The target, a DUF5133 domain-containing protein from Streptomycetaceae: MLMAQPVLRNLVENYEALSACRPGRPGHPAASAENAETAETRRRMEDVAYTLCVSTGTRDIQSALAVARRQLHLASPR

The starting nanobody: QVQLVESGGGLVQAGASLRLSCAASGSISSSDIVIAGWYRQAPGKQRELVAAIISSLGIENYADSVKGRFTISRDRAKNMVYLQMNSLKPEDTAVYYCNFNRRGSSRYYDSWGQGTQVTVSS

The site spans the target's N-terminal residues and two helical stretches. Its Met3, Val7 and Leu11 offer a hydrophobic patch, while its charged Arg43, Glu46 and Asp47 lead along a helix to Tyr50, Thr51 and Val54. The nanobody meets the first patch mainly with CDR2, and the second with CDR1 and CDR3.

Numbering is sequential along each chain, and residues are the nanobody's unless assigned to the target. Each candidate is made from the best design so far, the parent, and compared with it. All structures and binding effects here are computed, not measured.

We begin with S56N/N61P/Y108F. Ser56 grazes the target, Asn61 hydrogen-bonds to the backbone of target Ala4, and Tyr108 hydrogen-bonds to target Glu46 and Asp47. Is binding tightened or loosened? Greatly loosened, the prediction says, with no reliable bound arrangement. Phenylalanine lacks tyrosine's hydroxyl and proline lacks asparagine's side-chain amide, so lost hydrogen bonds are a plausible cause, though we cannot single out one substitution.

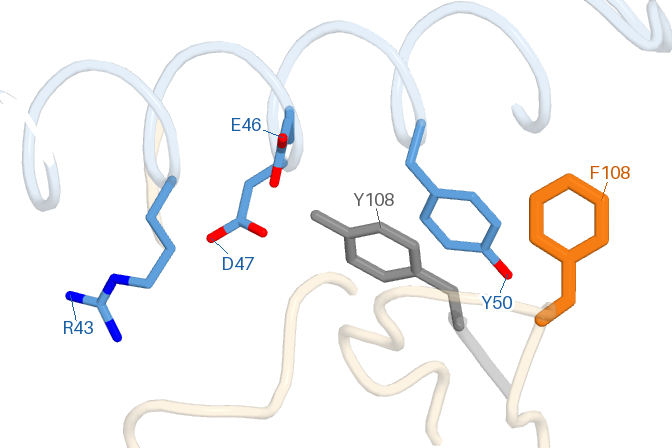
Y108F is overlaid on the parent's pose, with the old side chain gray, the new one orange, and target Arg43, Glu46, Asp47 and Tyr50 blue. These views use one predicted model apiece and draw its polar contacts as dashes; some don't hold up in repeat predictions, and the text doesn't count them.

In CDR3, Asn101 rests against target Tyr50 and hydrogen-bonds to it. Would you call N101Y a gain, a loss or neutral? A large predicted loss. The nanobody no longer settles convincingly on the target, perhaps because tyrosine is too long for the space beside that ring.

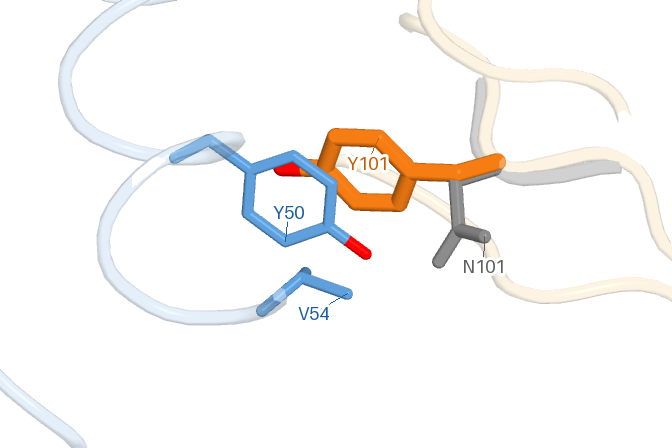
N101Y is overlaid on the parent's pose beside target Tyr50 and Val54.

Leu57 in CDR2 lies against target Asn10, Leu11 and Asn14, Asn101 meets target Tyr50, and Arg103 in CDR3 forms a salt bridge with target Asp47. If we can afford only improvements, does L57D/N101T/R103V qualify? It doesn't; predicted binding falls steeply, and no clear complex emerges. Putting a charge into a packed spot and removing a salt bridge could both be costly.

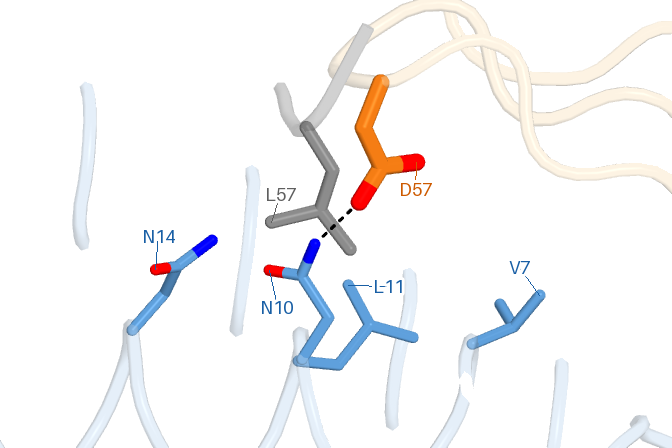
L57D is shown with target Val7, Asn10, Leu11 and Asn14.

S56K/L57Q/N101V changes the serine that skims target Leu11, Val48 and Thr51, the packed leucine next to it, and the partner of target Tyr50. Should it raise or lower binding? Lower it, most likely, and by a lot. The modelled placement is unreliable. Lysine may crowd the interface, glutamine is more polar than leucine, and valine's side chain cannot hydrogen-bond.

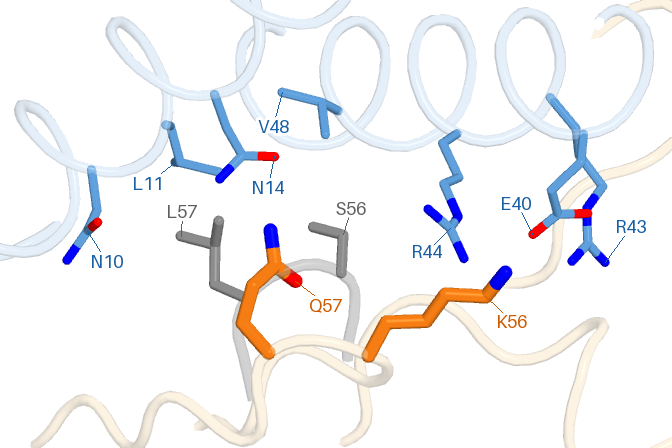
L57Q and S56K are overlaid on the parent's pose near target Leu11, Asn14, Arg44 and Val48.

N101H puts an imidazole ring in place of the amide that bonds to target Tyr50. Does binding tighten or loosen? It tightens, by the look of the model, and this candidate becomes the parent. His101 keeps the hydrogen bond and packing with target Tyr50 and also reaches target Val54. A compact polar ring apparently adds contact where tyrosine does not fit.

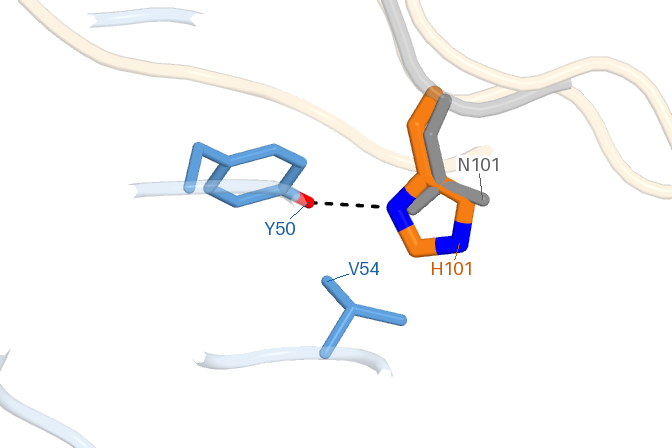
N101H is shown with target Tyr50 and Val54.

R107D reverses the charge of Arg107, a CDR3 residue with no lasting target contact. Gain, loss or neutral? A large loss in the computation, which finds no dependable pose. The contacts do not explain this result.

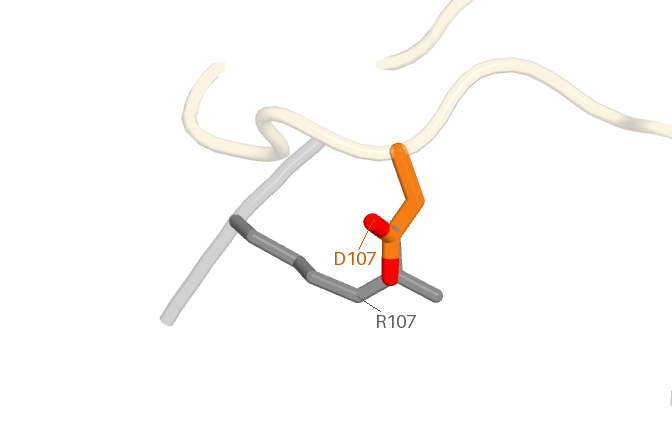
R107D is overlaid on the parent's pose, with no target residue near enough to draw.

Ile59 in CDR2 leans on target Val7 and Asn10. Does I59T earn a place on a budget reserved for tighter binders? It doesn't; predicted binding is about flat. The smaller, more polar threonine gives up those contacts, which suggests that they contribute little.

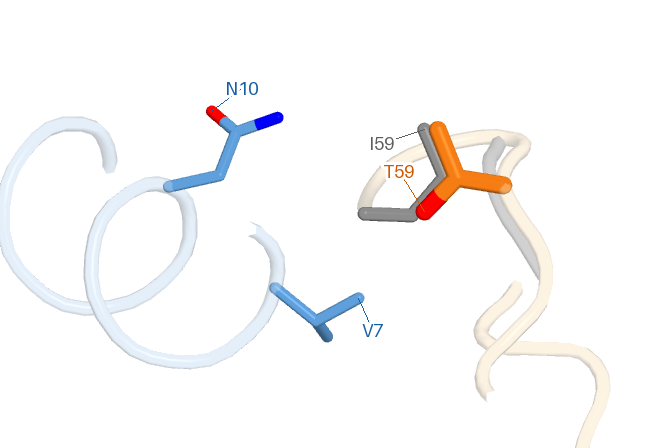
I59T is shown with target Val7 and Asn10.

Now consider I59S/N61W/H101F. Ile59 and Asn61 both touch target Val7, Asn61 also bonds to target Ala4, and His101 bonds to target Tyr50. Would you expect binding to rise or fall? It is predicted to fall sharply, leaving no trustworthy complex. Phenylalanine offers a ring without histidine's hydrogen-bonding nitrogens, and tryptophan is far bulkier than asparagine; either could be responsible.

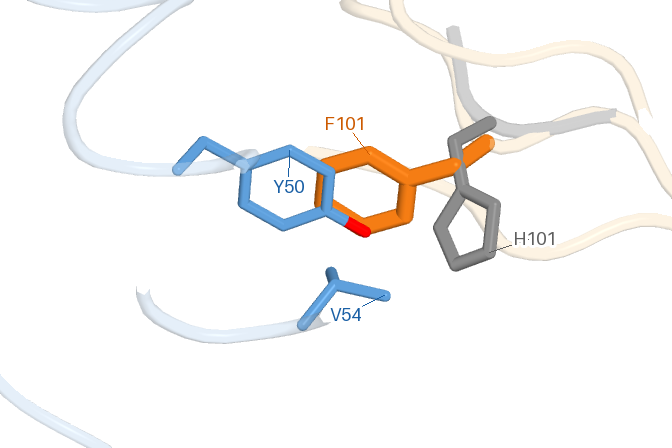
H101F is overlaid on the parent's pose beside target Tyr50 and Val54.

N61F/R103Y/Y108H replaces the asparagine bonded to target Ala4 and both CDR3 partners of target Asp47. Is the grip tighter or looser? Much looser, as modelled, with the nanobody's position uncertain. Phenylalanine cannot supply a side-chain hydrogen bond, tyrosine cannot form a salt bridge, and histidine has a shorter reach than tyrosine, so several polar links may fail together.

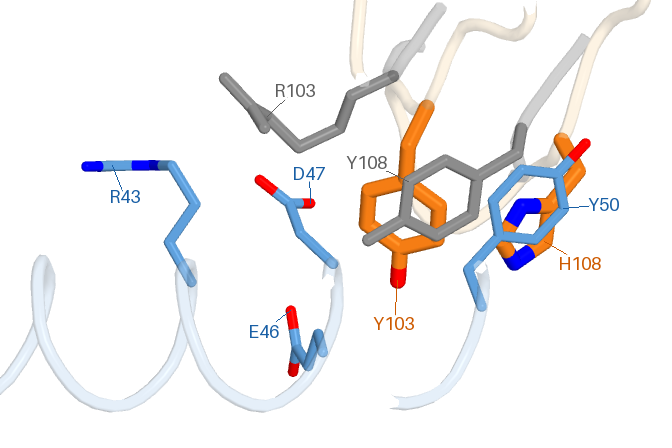
Y108H and R103Y are overlaid on the parent's pose near target Arg43, Glu46, Asp47 and Tyr50.

Arg103 pairs with target Asp47, but it also presses against the like-charged target Arg43. Is removing its side chain with R103G a gain, a loss or neutral? A heavy predicted loss, without a well-defined pose. The salt bridge and packing seem to outweigh any repulsion, and glycine may also make the loop floppier.

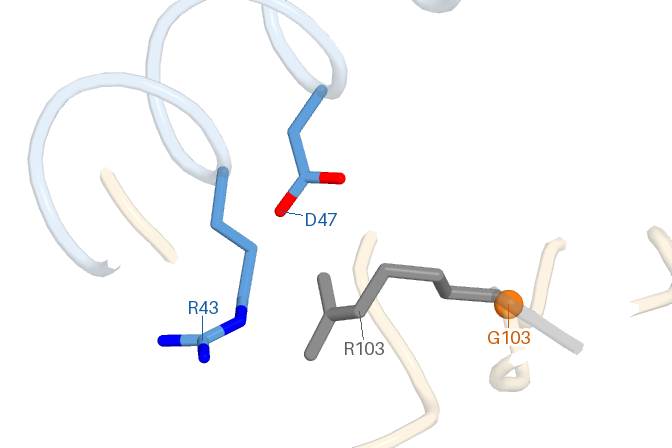
R103G is overlaid on the parent's pose beside target Arg43 and Asp47.

Ile35 in CDR1 covers target Thr51 and Val54, while Arg103 and Tyr108 hold target Asp47. If only improvements count, does I35R/R103K/Y108W make the cut? It doesn't; computed binding drops far, and no convincing arrangement appears. Lysine preserves the charge at 103, but arginine at 35 may bury a new one, and tryptophan lacks the hydroxyl of Tyr108. Their effects cannot be separated.

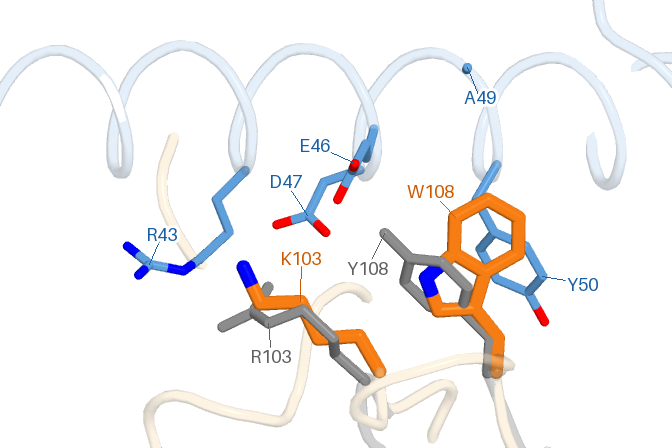
Y108W and R103K are overlaid on the parent's pose near target Arg43, Glu46, Asp47 and Tyr50.

In the parent, Ser56 only brushes target Asp47, Val48 and Thr51, and Gly104 and Asp110 in CDR3 make no consistent contact. Should S56A/G104R/D110E raise or lower binding? Raise it, according to the prediction, and all three substitutions pass into the new parent.

Ala56 sits against target Asp47, and its backbone hydrogen-bonds to target Arg44. Arg104 and Glu110 find no regular target partner. Elsewhere, the backbone of Ser31 gains a hydrogen bond to target Arg43, and Arg103 adds a salt bridge with target Glu46. Losing the serine hydroxyl may let CDR2 sit closer, or the other two changes may reposition CDR3; none is tested alone.

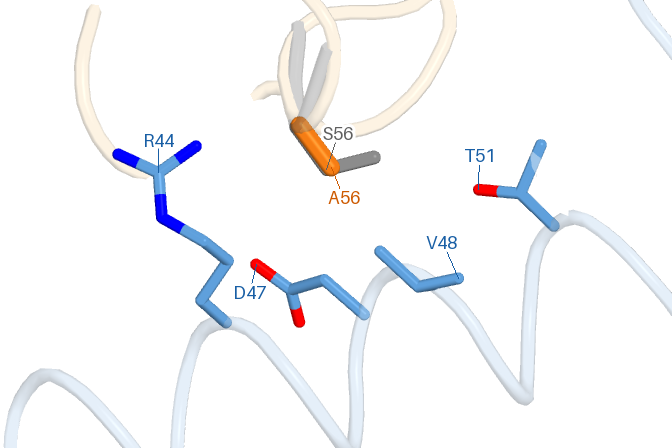
S56A is shown with target Arg44, Asp47, Val48 and Thr51.

Ile59 now rests on target Val7, while Ser29 in CDR1 and Arg102 in CDR3 have no stable target contact. With S29D/I59T/R102Y, is binding tightened or loosened? Seemingly neither, in the model, so the parent stays. Thr59 just grazes target Asn10, and Asp29 and Tyr102 remain unengaged. Ala56 picks up target Val48 and Asn61 bonds to the backbone of target Leu2, without evident net benefit.

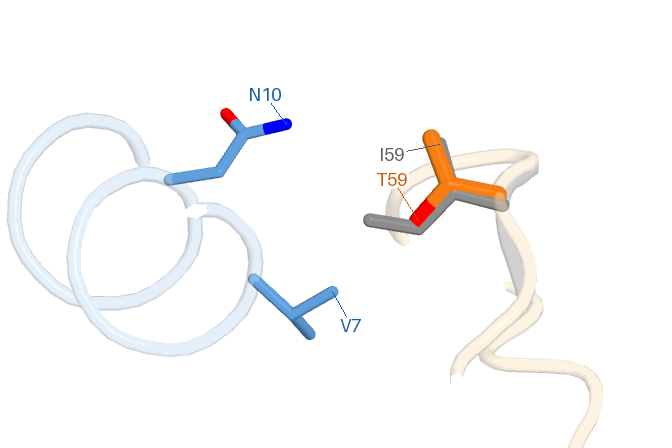
I59T appears beside target Val7 and Asn10.

Ser105 in CDR3 has no persistent contact with the target. How would you classify S105G: gain, loss or neutral? Neutral, by prediction. Glycine makes no lasting contact either, so the serine side chain appears dispensable.

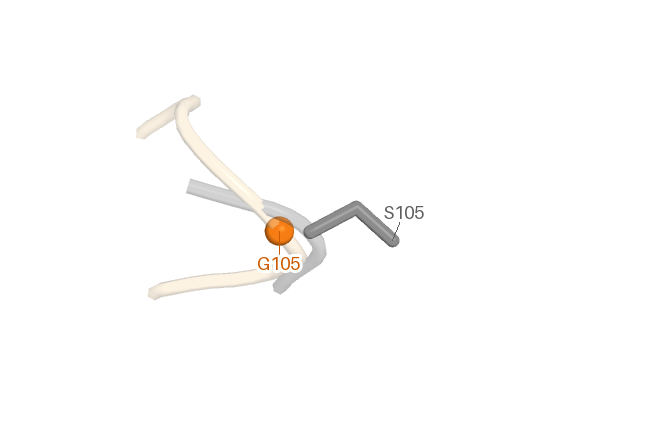
S105G is shown with no target residue near enough to draw.

Within CDR2, Ile54 nestles against target Met3 and Thr51, Ile59 touches target Val7, and Glu60 skims that same valine. Does I54L/I59V/E60P qualify as an improvement worth paying for? It doesn't; predicted binding goes down. Leu54 keeps the same partners, Val59 loses its contact, Pro60 still skims the target, and Ala56 gains target Val48. These small shifts explain little, though proline may strain the backbone or leucine may fit less snugly.

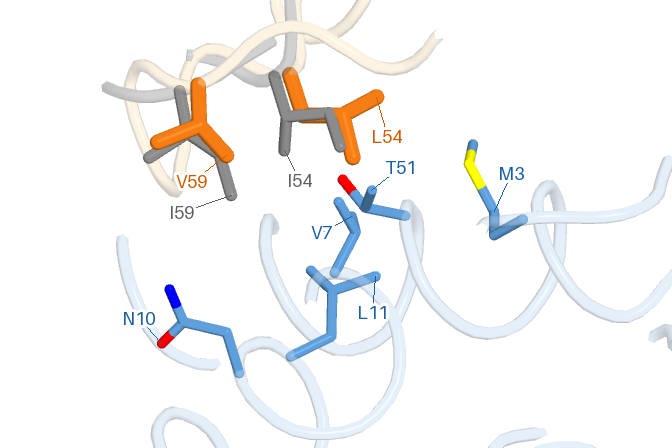
I54L and I59V are shown with target Met3, Val7 and Thr51.

I59T/S105G/R107D combines three familiar substitutions, and of the old residues only Ile59 has a steady partner, target Val7. Would it raise or lower binding relative to this parent? Neither; binding is expected to stay about the same, and none of the new residues engages the target. R107D alone is very damaging in the earlier parent's prediction, so its effect seems to depend on the surrounding sequence.

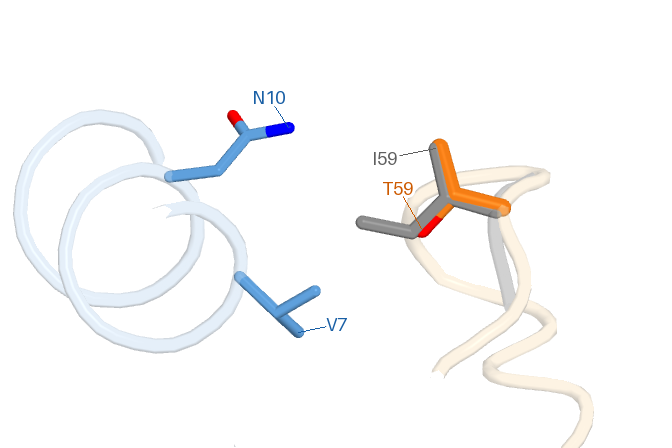
I59T is drawn alongside target Val7 and Asn10.

I59V by itself trims one carbon from the side chain resting on target Val7. Tighter or looser? Apparently neither, as computed, although the contact disappears. That points toward I54L, E60P or the combination as the source of the loss with I54L/I59V/E60P.

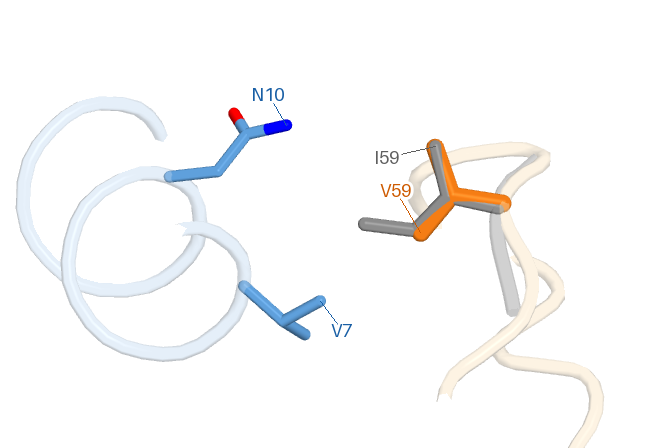
I59V is shown with target Val7 and Asn10.

Arg103 now bridges to target Glu46 and Asp47 while lying against target Arg43. Is R103Y a gain, a loss or neutral? A large predicted loss, with no credible bound pose. Since a bulky ring fails as glycine does, the position probably needs arginine's charge and reach more than mere volume.

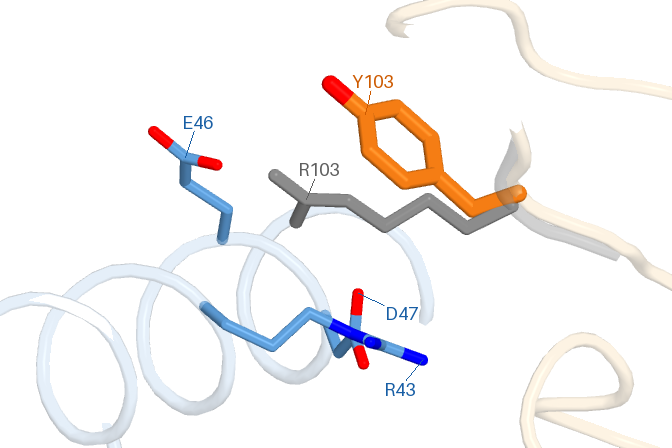
R103Y is overlaid on the parent's pose near target Arg43, Glu46 and Asp47.

The best design therefore carries S56A/N101H/G104R/D110E. It is predicted to bind far better than the starting nanobody, and its interface is modelled with confidence.

Its sequence is: QVQLVESGGGLVQAGASLRLSCAASGSISSSDIVIAGWYRQAPGKQRELVAAIISALGIENYADSVKGRFTISRDRAKNMVYLQMNSLKPEDTAVYYCNFHRRRSSRYYESWGQGTQVTVSS

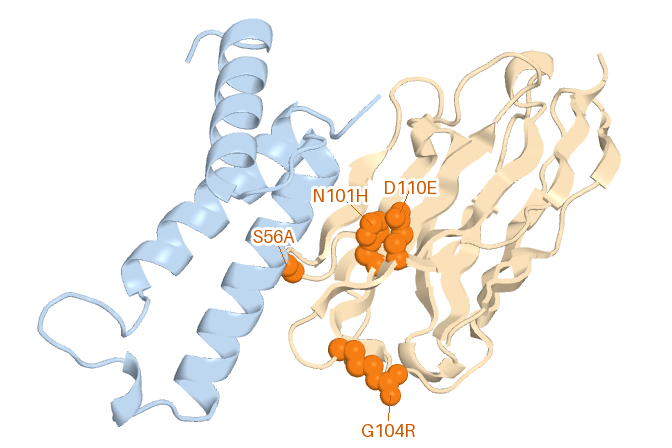
The whole final complex shows the target in pale blue and the nanobody in pale orange, with side chains that differ from the start as orange spheres.

So what does this target want from a binder? The predictions favor arginine at 103, pairing with target Glu46 and Asp47, and histidine at 101, a small polar ring that bonds to target Tyr50 and reaches target Val54. Single substitutions support both. They also favor alanine at 56, close to target Arg44 and Asp47, in company with Arg104 and Glu110.

On the less direct evidence of grouped substitutions, they favor keeping the hydrogen-bonding side chains of Tyr108 and Asn61 and the hydrophobic packing of Ile35, Ile54 and Leu57. Position 59 tolerates threonine or valine, and 105 tolerates glycine. They disfavor glycine or tyrosine at 103 and tyrosine at 101, and they suggest caution with charges at 35 and 57, prolines in CDR2, and charge reversal at 107, even though that residue has no steady hold on the target.